Interviewer: The target is V-type proton ATPase subunit F from Schizosaccharomyces pombe: MSSQSYRERTLVSVIGDDDTVTGMLLAGTGQVNENGDKNFFIITQKTTDEQIAEAFDDYTTKRKDIAIVLINQFAAERIRDRIENHVQAFPAVLEIPSKDDPYDPEKDSILRRVRKIIGE

The starting minibinder is: DEELNKQVKEAAKKLEKLGIKDIAEEAENEMELINEKIKDEAARDFVLEVLVKRFQAVVEEVENQ

Here is the predicted structure of the unmutated complex.
């Protein structure tokens, strides 16, 4: 089925710790589609970097129905190269704080991209 | 929140004047997506506050060149 990127992208995905994901589910973002696919991913102490990257790739590349990916910044740090390689406008990838790890703009991939643009 | 949206737009205007037009467009596009796709007001404002911090930091980076 061909997809219309903007109109078909209705979902907000969340990759993060239990508190972050639970908060966003309570705000109404979570969905399980008819195939059983979840649009959220909870990171635990056993979660590997590769598992985070697989969820990220799923939401950004394999699925065509995700408009926004919210990701705890600590998780973004674990897969920074994947986030920096995501140059498509959709989905938007936004780094958000967790309870234990406040948002630090200096770690956000946007600043590295800007530094390349302005020649630093 | 109207104040948060205003702050994103202000950062985008500064970036456009500084010649970083693609990043300014990205800021406004992300603001629009957040407003359209996150319906819960508290969650939307939480994400918008992060967006403001993100693009204010970008403005500071470009201005300190």
């Amino acid at each position: 089925m061909s997809s219309q990127s903007y109109r078909e992208r209705t979902l907000v995905s969340v990759i993060g710790d239990d508190d972050t994901v639970t908060g966003m589910l309570l705000a109404g973002t979570g969905q399980v589609n008819e195939n059983g696919d979840k649009n959220f991913f909870i990171i635990t102490q056993k979660t590997t970097d590769e598992q985070i990257a697989e969820a990220f790739d799923d939401y950004t590349t394999k699925r065509k129905d995700i408009a926004i990916v919210l990701i705890n910044q600590f998780a973004a740090e674990r897969i920074r190269d994947r986030i920096e390689n995501h140059v498509q406008a959709f989905p938007a990838v936004l780094e958000i704080p967790s309870k234990d790890d406040p948002y630090d703009p200096e770690k956000d991939s946007i600043l590295r991209r800007v530094r390349k643009i302005i020649g630093e | 929140d109207e104040e948060l949206n205003k702050q994103v737009k202000e950062a985008a205007k500064k970036l456009e004047k500084l010649g970083i037009k693609d990043i300014a467009e990205e800021a406004e596009n992300e603001m629009e997506l957040i407003n359209e796709k996150i319906k819960d007001e508290a969650a939307r404002d939480f994400v918008l506050e992060v967006l403001v911090k993100r693009f204010q930091a970008v403005v500071e980076e470009v201005e300190n060149q």

Every structure and outcome here is a computed prediction, not a laboratory measurement.

Does the binder variant E36I+F46Y+V47Y bind less or more avidly than the starting design?

Designer: Far less avidly, by prediction. In helix 3, Y46 keeps target P97 but gives up M24 and I96, which the enlarged Y47 now touches along with L70. In helix 2, I36 reaches target Y6. The tyrosines may fit this nonpolar patch poorly, though neither is tested alone. The start remains the working design.

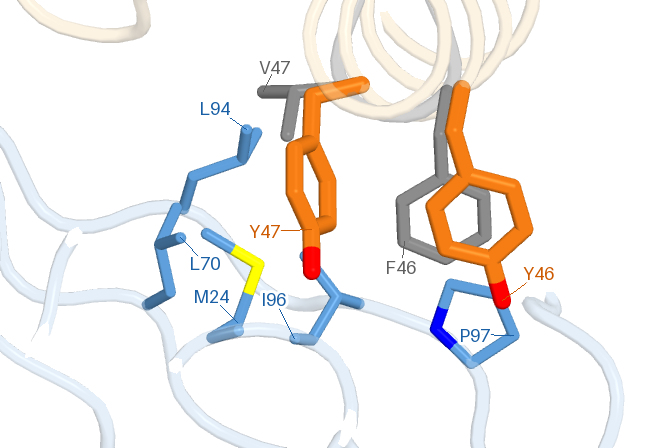
V47Y and F46Y near target M24, L70, I96 and P97, with old side chains gray, new ones orange and target residues blue. Only one of the repeated predictions is pictured each time, with dashes for its possible hydrogen bonds; some don't hold up in repeat predictions, and the text doesn't count them.

Interviewer: Does K37F+F46W+E61Y weaken or strengthen the binder's grip?

Designer: Neither, the predicted grip is essentially unchanged, so the working design stays. W46 keeps the partners of F46. Y61 trades a salt bridge with target R115 for added packing against V114 and I118, while F37 loses the hydrogen bond to the target's R9 backbone. Gains and losses may cancel.

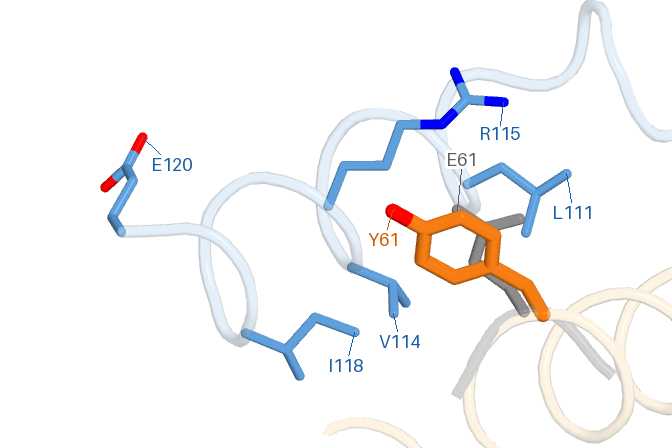
E61Y beside target L111, V114, R115 and I118.

Interviewer: What does I23Q+F46V do to the strength of the complex?

Designer: It weakens the modelled complex. Polar Q23, in helix 2, loses target I117, and V46 no longer holds target M24, I96 or P97. Valine is probably too short to span that patch, and both substitutions remove nonpolar contact.

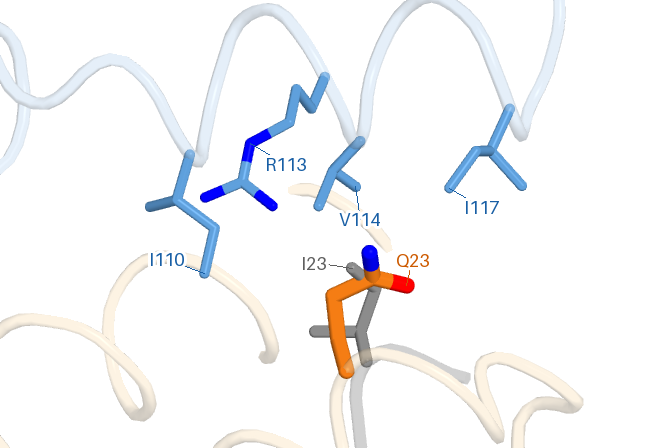
I23Q near target I110, V114 and I117.

Interviewer: Does E26W+L51F+V62Y weaken the interaction?

Designer: Yes, it is predicted to be far weaker. Beforehand, E26 forms a salt bridge with target R113, while L51 and V62 only graze the target. With these large aromatic rings the binder cannot be placed reliably, so there are no new contacts to explain the result.

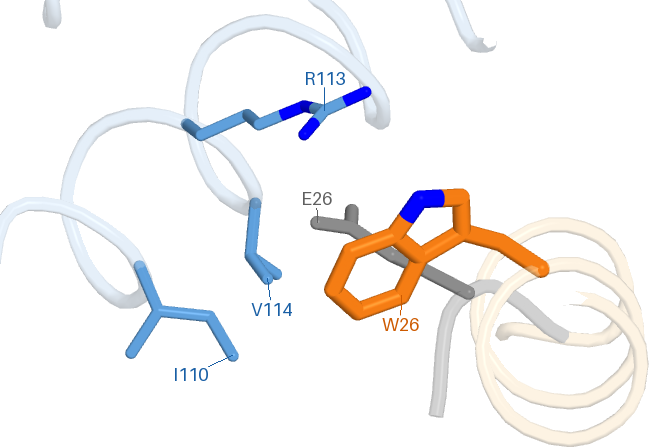
E26W with target I110, R113 and V114.

Interviewer: Is binding less or more avid with K37D+A57V+V62F?

Designer: Much less avid, as computed. D37 forms a salt bridge with target R7 but abandons the R9 backbone, A67 and I68. V57 adds target L111, and F62 settles against target V114 and I118, yet these gains do not compensate. Aspartate may lack the reach of lysine, or the extra bulk may displace helix 3.

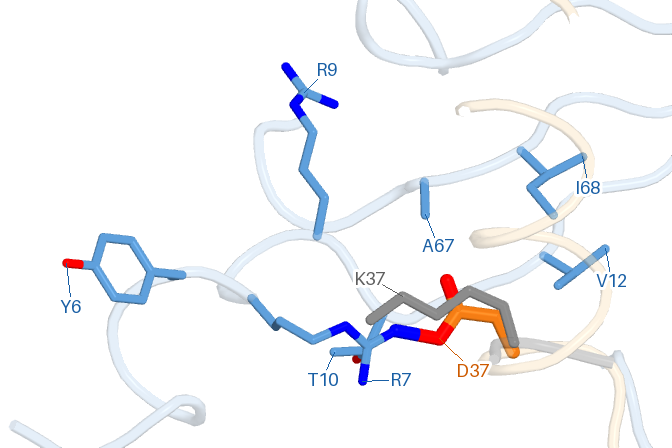
K37D among target R7, R9, T10, A67 and I68.

Interviewer: Does E30M+I34V+R54N loosen or tighten the grip?

Designer: Neither, the expected grip is about the same, and the start is kept. M30 adds target I110, while the shorter V34 draws back from target L94. N54 replaces the salt bridge to target D108 with a hydrogen bond and removes a positive charge near target R113. It looks like an even trade.

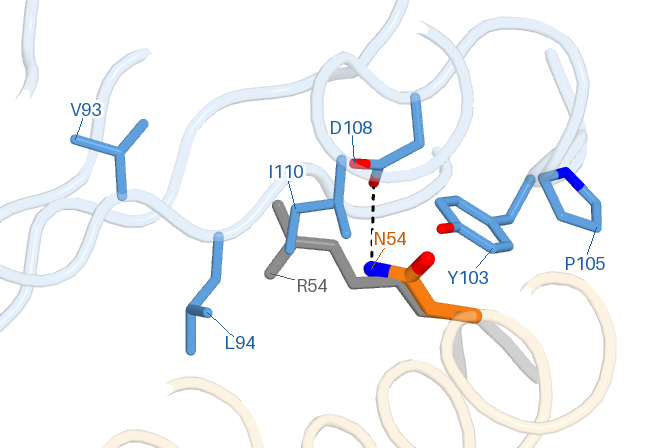
R54N near target Y103, D108 and I110.

Interviewer: How does E26W+L33F+A43Q affect the strength of the complex?

Designer: It greatly weakens it in the prediction. W26 lies against target A89, I110 and R113 but cannot form the salt bridge. F33 adds target A67, and Q43 meets target G23 and A27. Meanwhile binder I34 loses target L94, and binder K37 changes its backbone partner, suggesting that the added bulk shifts helix 2.

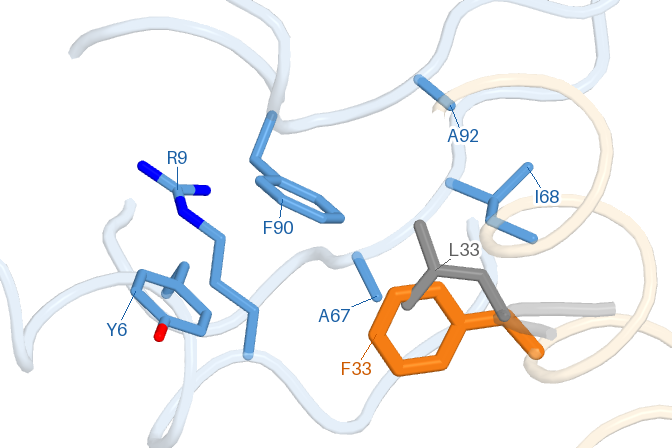
L33F beside target A67, I68 and F90.

Interviewer: Is the interaction weakened by E26W+E30M?

Designer: Yes, the computed interaction is far weaker. No dependable placement emerges to show what replaces the glutamates' contacts with target R113 and L94. Since E30M appears earlier in a neutral variant and every E26W variant fares badly, the tryptophan is the likelier cause.

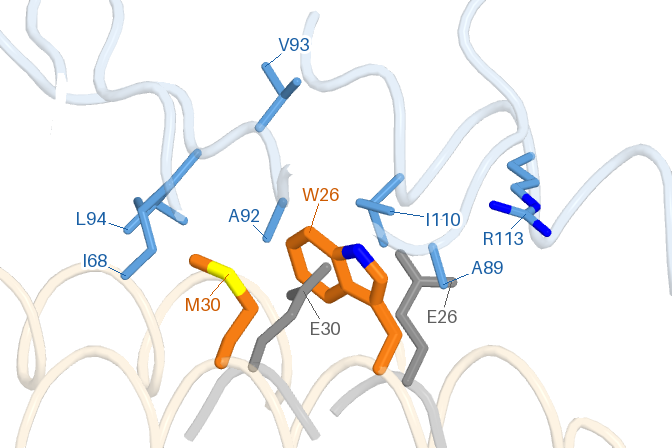
E26W+E30M with target L94, I110 and R113.

Interviewer: Does N29H+F46W+E61Y bind less or more avidly than the working design?

Designer: Slightly more avidly, by prediction, and it becomes the working design. N29 has no steady partner, whereas H29 rests on target A89 and F90 and hydrogen bonds to the A89 backbone. W46 keeps its patch. Y61 covers target L111, V114, R115 and I118, and removes a negative charge near target E106 and E120. The same F46W+E61Y pair is neutral alongside K37F, so the edge plausibly comes from adding H29, keeping K37, or both.

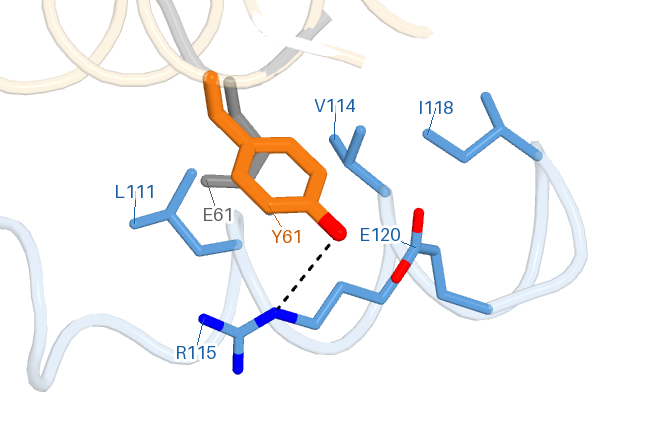
E61Y with target L111, V114, R115, I118 and E120.

Interviewer: Does K37L+V50I weaken or strengthen that design's grip?

Designer: It slightly weakens the predicted grip. I50 adds target I96 to P97 and Y103. L37 touches target T10 and I68, but its side chain cannot make the lysine's hydrogen bonds to the target backbone at Y6 and R9. That loss may outweigh the added packing.

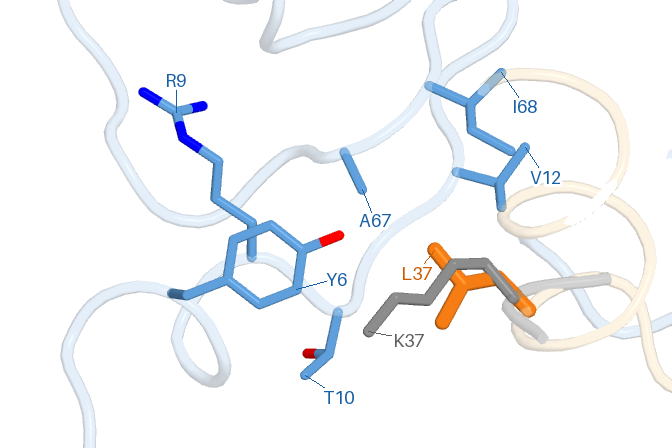
K37L near target Y6, R9, T10 and I68.

Interviewer: What does I20L+D40N+V62A do to the complex?

Designer: It strengthens the modelled complex, and all three substitutions carry forward. In the loops, L20 still only brushes target V114, I117 and I118, and N40 still rests on target A27. A62 grazes target I118 where valine grazes V114. Such small contact changes do not explain the gain.

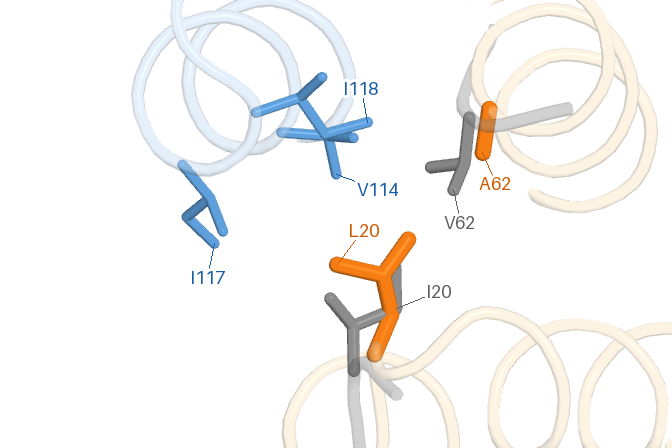
I20L and V62A near target V114, I117 and I118.

Interviewer: Does V50I+V58P weaken the interaction?

Designer: No, the interaction is predicted to tighten, making this the working design. The extra carbon of I50 again reaches target I96. P58 keeps target V114 but releases I110, and binder R54 gains a hydrogen bond to the target's V93 backbone. Proline often bends a helix and might reseat helix 3, but the two effects cannot be separated here.

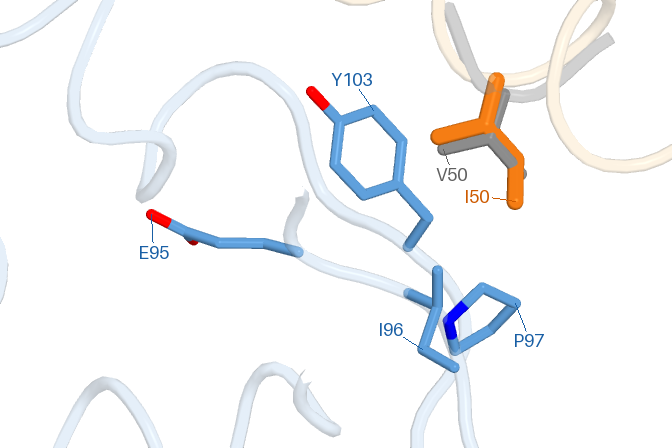
V50I beside target I96, P97 and Y103.

Interviewer: Does the E36R+A43V+R54K variant bind less or more avidly?

Designer: About equally avidly, as computed, so the working design stands. R36 adds a hydrogen bond to target Y6, and V43 only skims the surface. K54 stays against target D108 and I110 but loses the arginine's salt bridge and hydrogen bonds. Either gains elsewhere offset those bonds, or they contribute little.

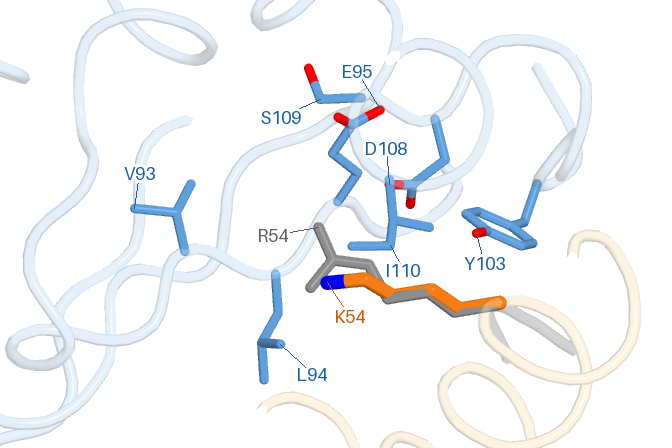
R54K among target V93, D108, S109 and I110.

Interviewer: Does K37F+I50V loosen or tighten the binder's hold?

Designer: It loosens the expected hold. F37 touches target T10 and A67 but forfeits the backbone hydrogen bonds, and returning to V50 gives up target I96. Both losses may contribute.

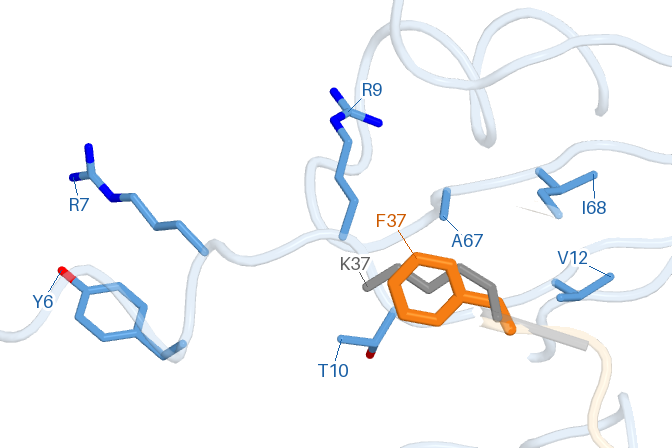
K37F near target Y6, R9, T10 and A67.

Interviewer: What happens to the strength of the complex with E16K+K37F+K53P?

Designer: It falls sharply in the prediction. Position 16, in helix 1, has no steady target contact either way. F37 again lacks the backbone bonds, and P53 nearly lets go of target Y103. Proline here may distort helix 3, even though one is accommodated at 58.

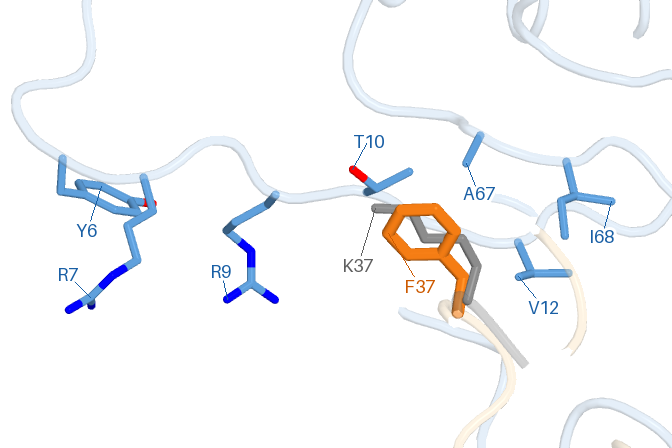
K37F with target Y6, R9, T10, A67 and I68.

Interviewer: Does K37F+W46M weaken the interaction?

Designer: Yes, slightly, as modelled. F37 drops the same hydrogen bonds, and M46 only grazes target M24, leaving I96 and P97. A flexible methionine probably covers this patch less well than a broad ring, though its share of the small loss is unclear.

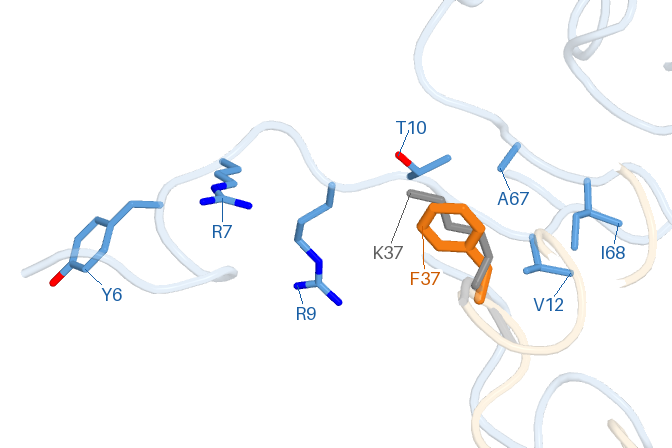
K37F beside target R9, T10, V12 and A67.

Interviewer: Which design is best overall?

Designer: The one carrying I20L+N29H+D40N+F46W+V50I+V58P+E61Y+V62A. It is predicted to bind far better than the start, with a confidently modelled interface. Its sequence is: DEELNKQVKEAAKKLEKLGLKDIAEEAEHEMELINEKIKNEAARDWVLEILVKRFQAPVEYAENQ

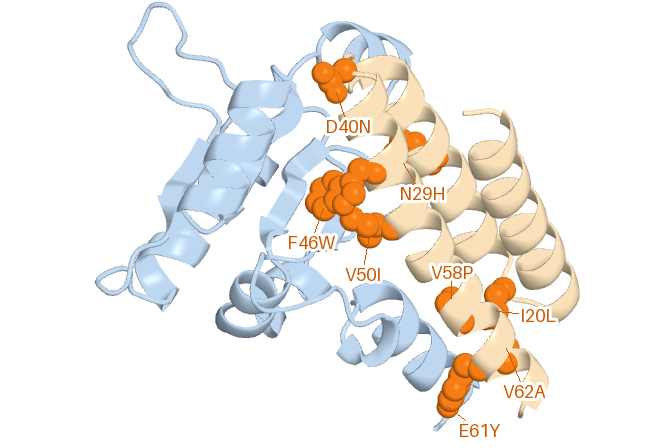
The whole final complex, with the target pale blue, the binder pale orange and side chains that differ from the start as orange spheres.

Interviewer: What does this target want from a binder?

Designer: The predictions favor a largely nonpolar face on helices 2 and 3. On helix 3, that means tryptophan or phenylalanine at 46 over target M24, I96 and P97, isoleucine at 50 reaching target I96, and tyrosine at 61 along target L111, V114, R115 and I118. Aliphatic side chains at binder positions 20, 23, 33, 34 and 47 fill out that face.

They also favor polar anchors: glutamate at 26 for target R113, histidine at 29 for the target's A89 backbone, and lysine at 37 for its Y6 and R9 backbone. Arginine at 54 pairs with target D108, though variants with asparagine or lysine there hold level.

They disfavor tryptophan at 26 most consistently. Variants with tyrosines at 46 and 47, valine or methionine at 46, an aromatic ring at 62 or proline at 53 also lose ground, and none that replaces K37 improves. Because the substitutions come in groups, each preference remains an inference.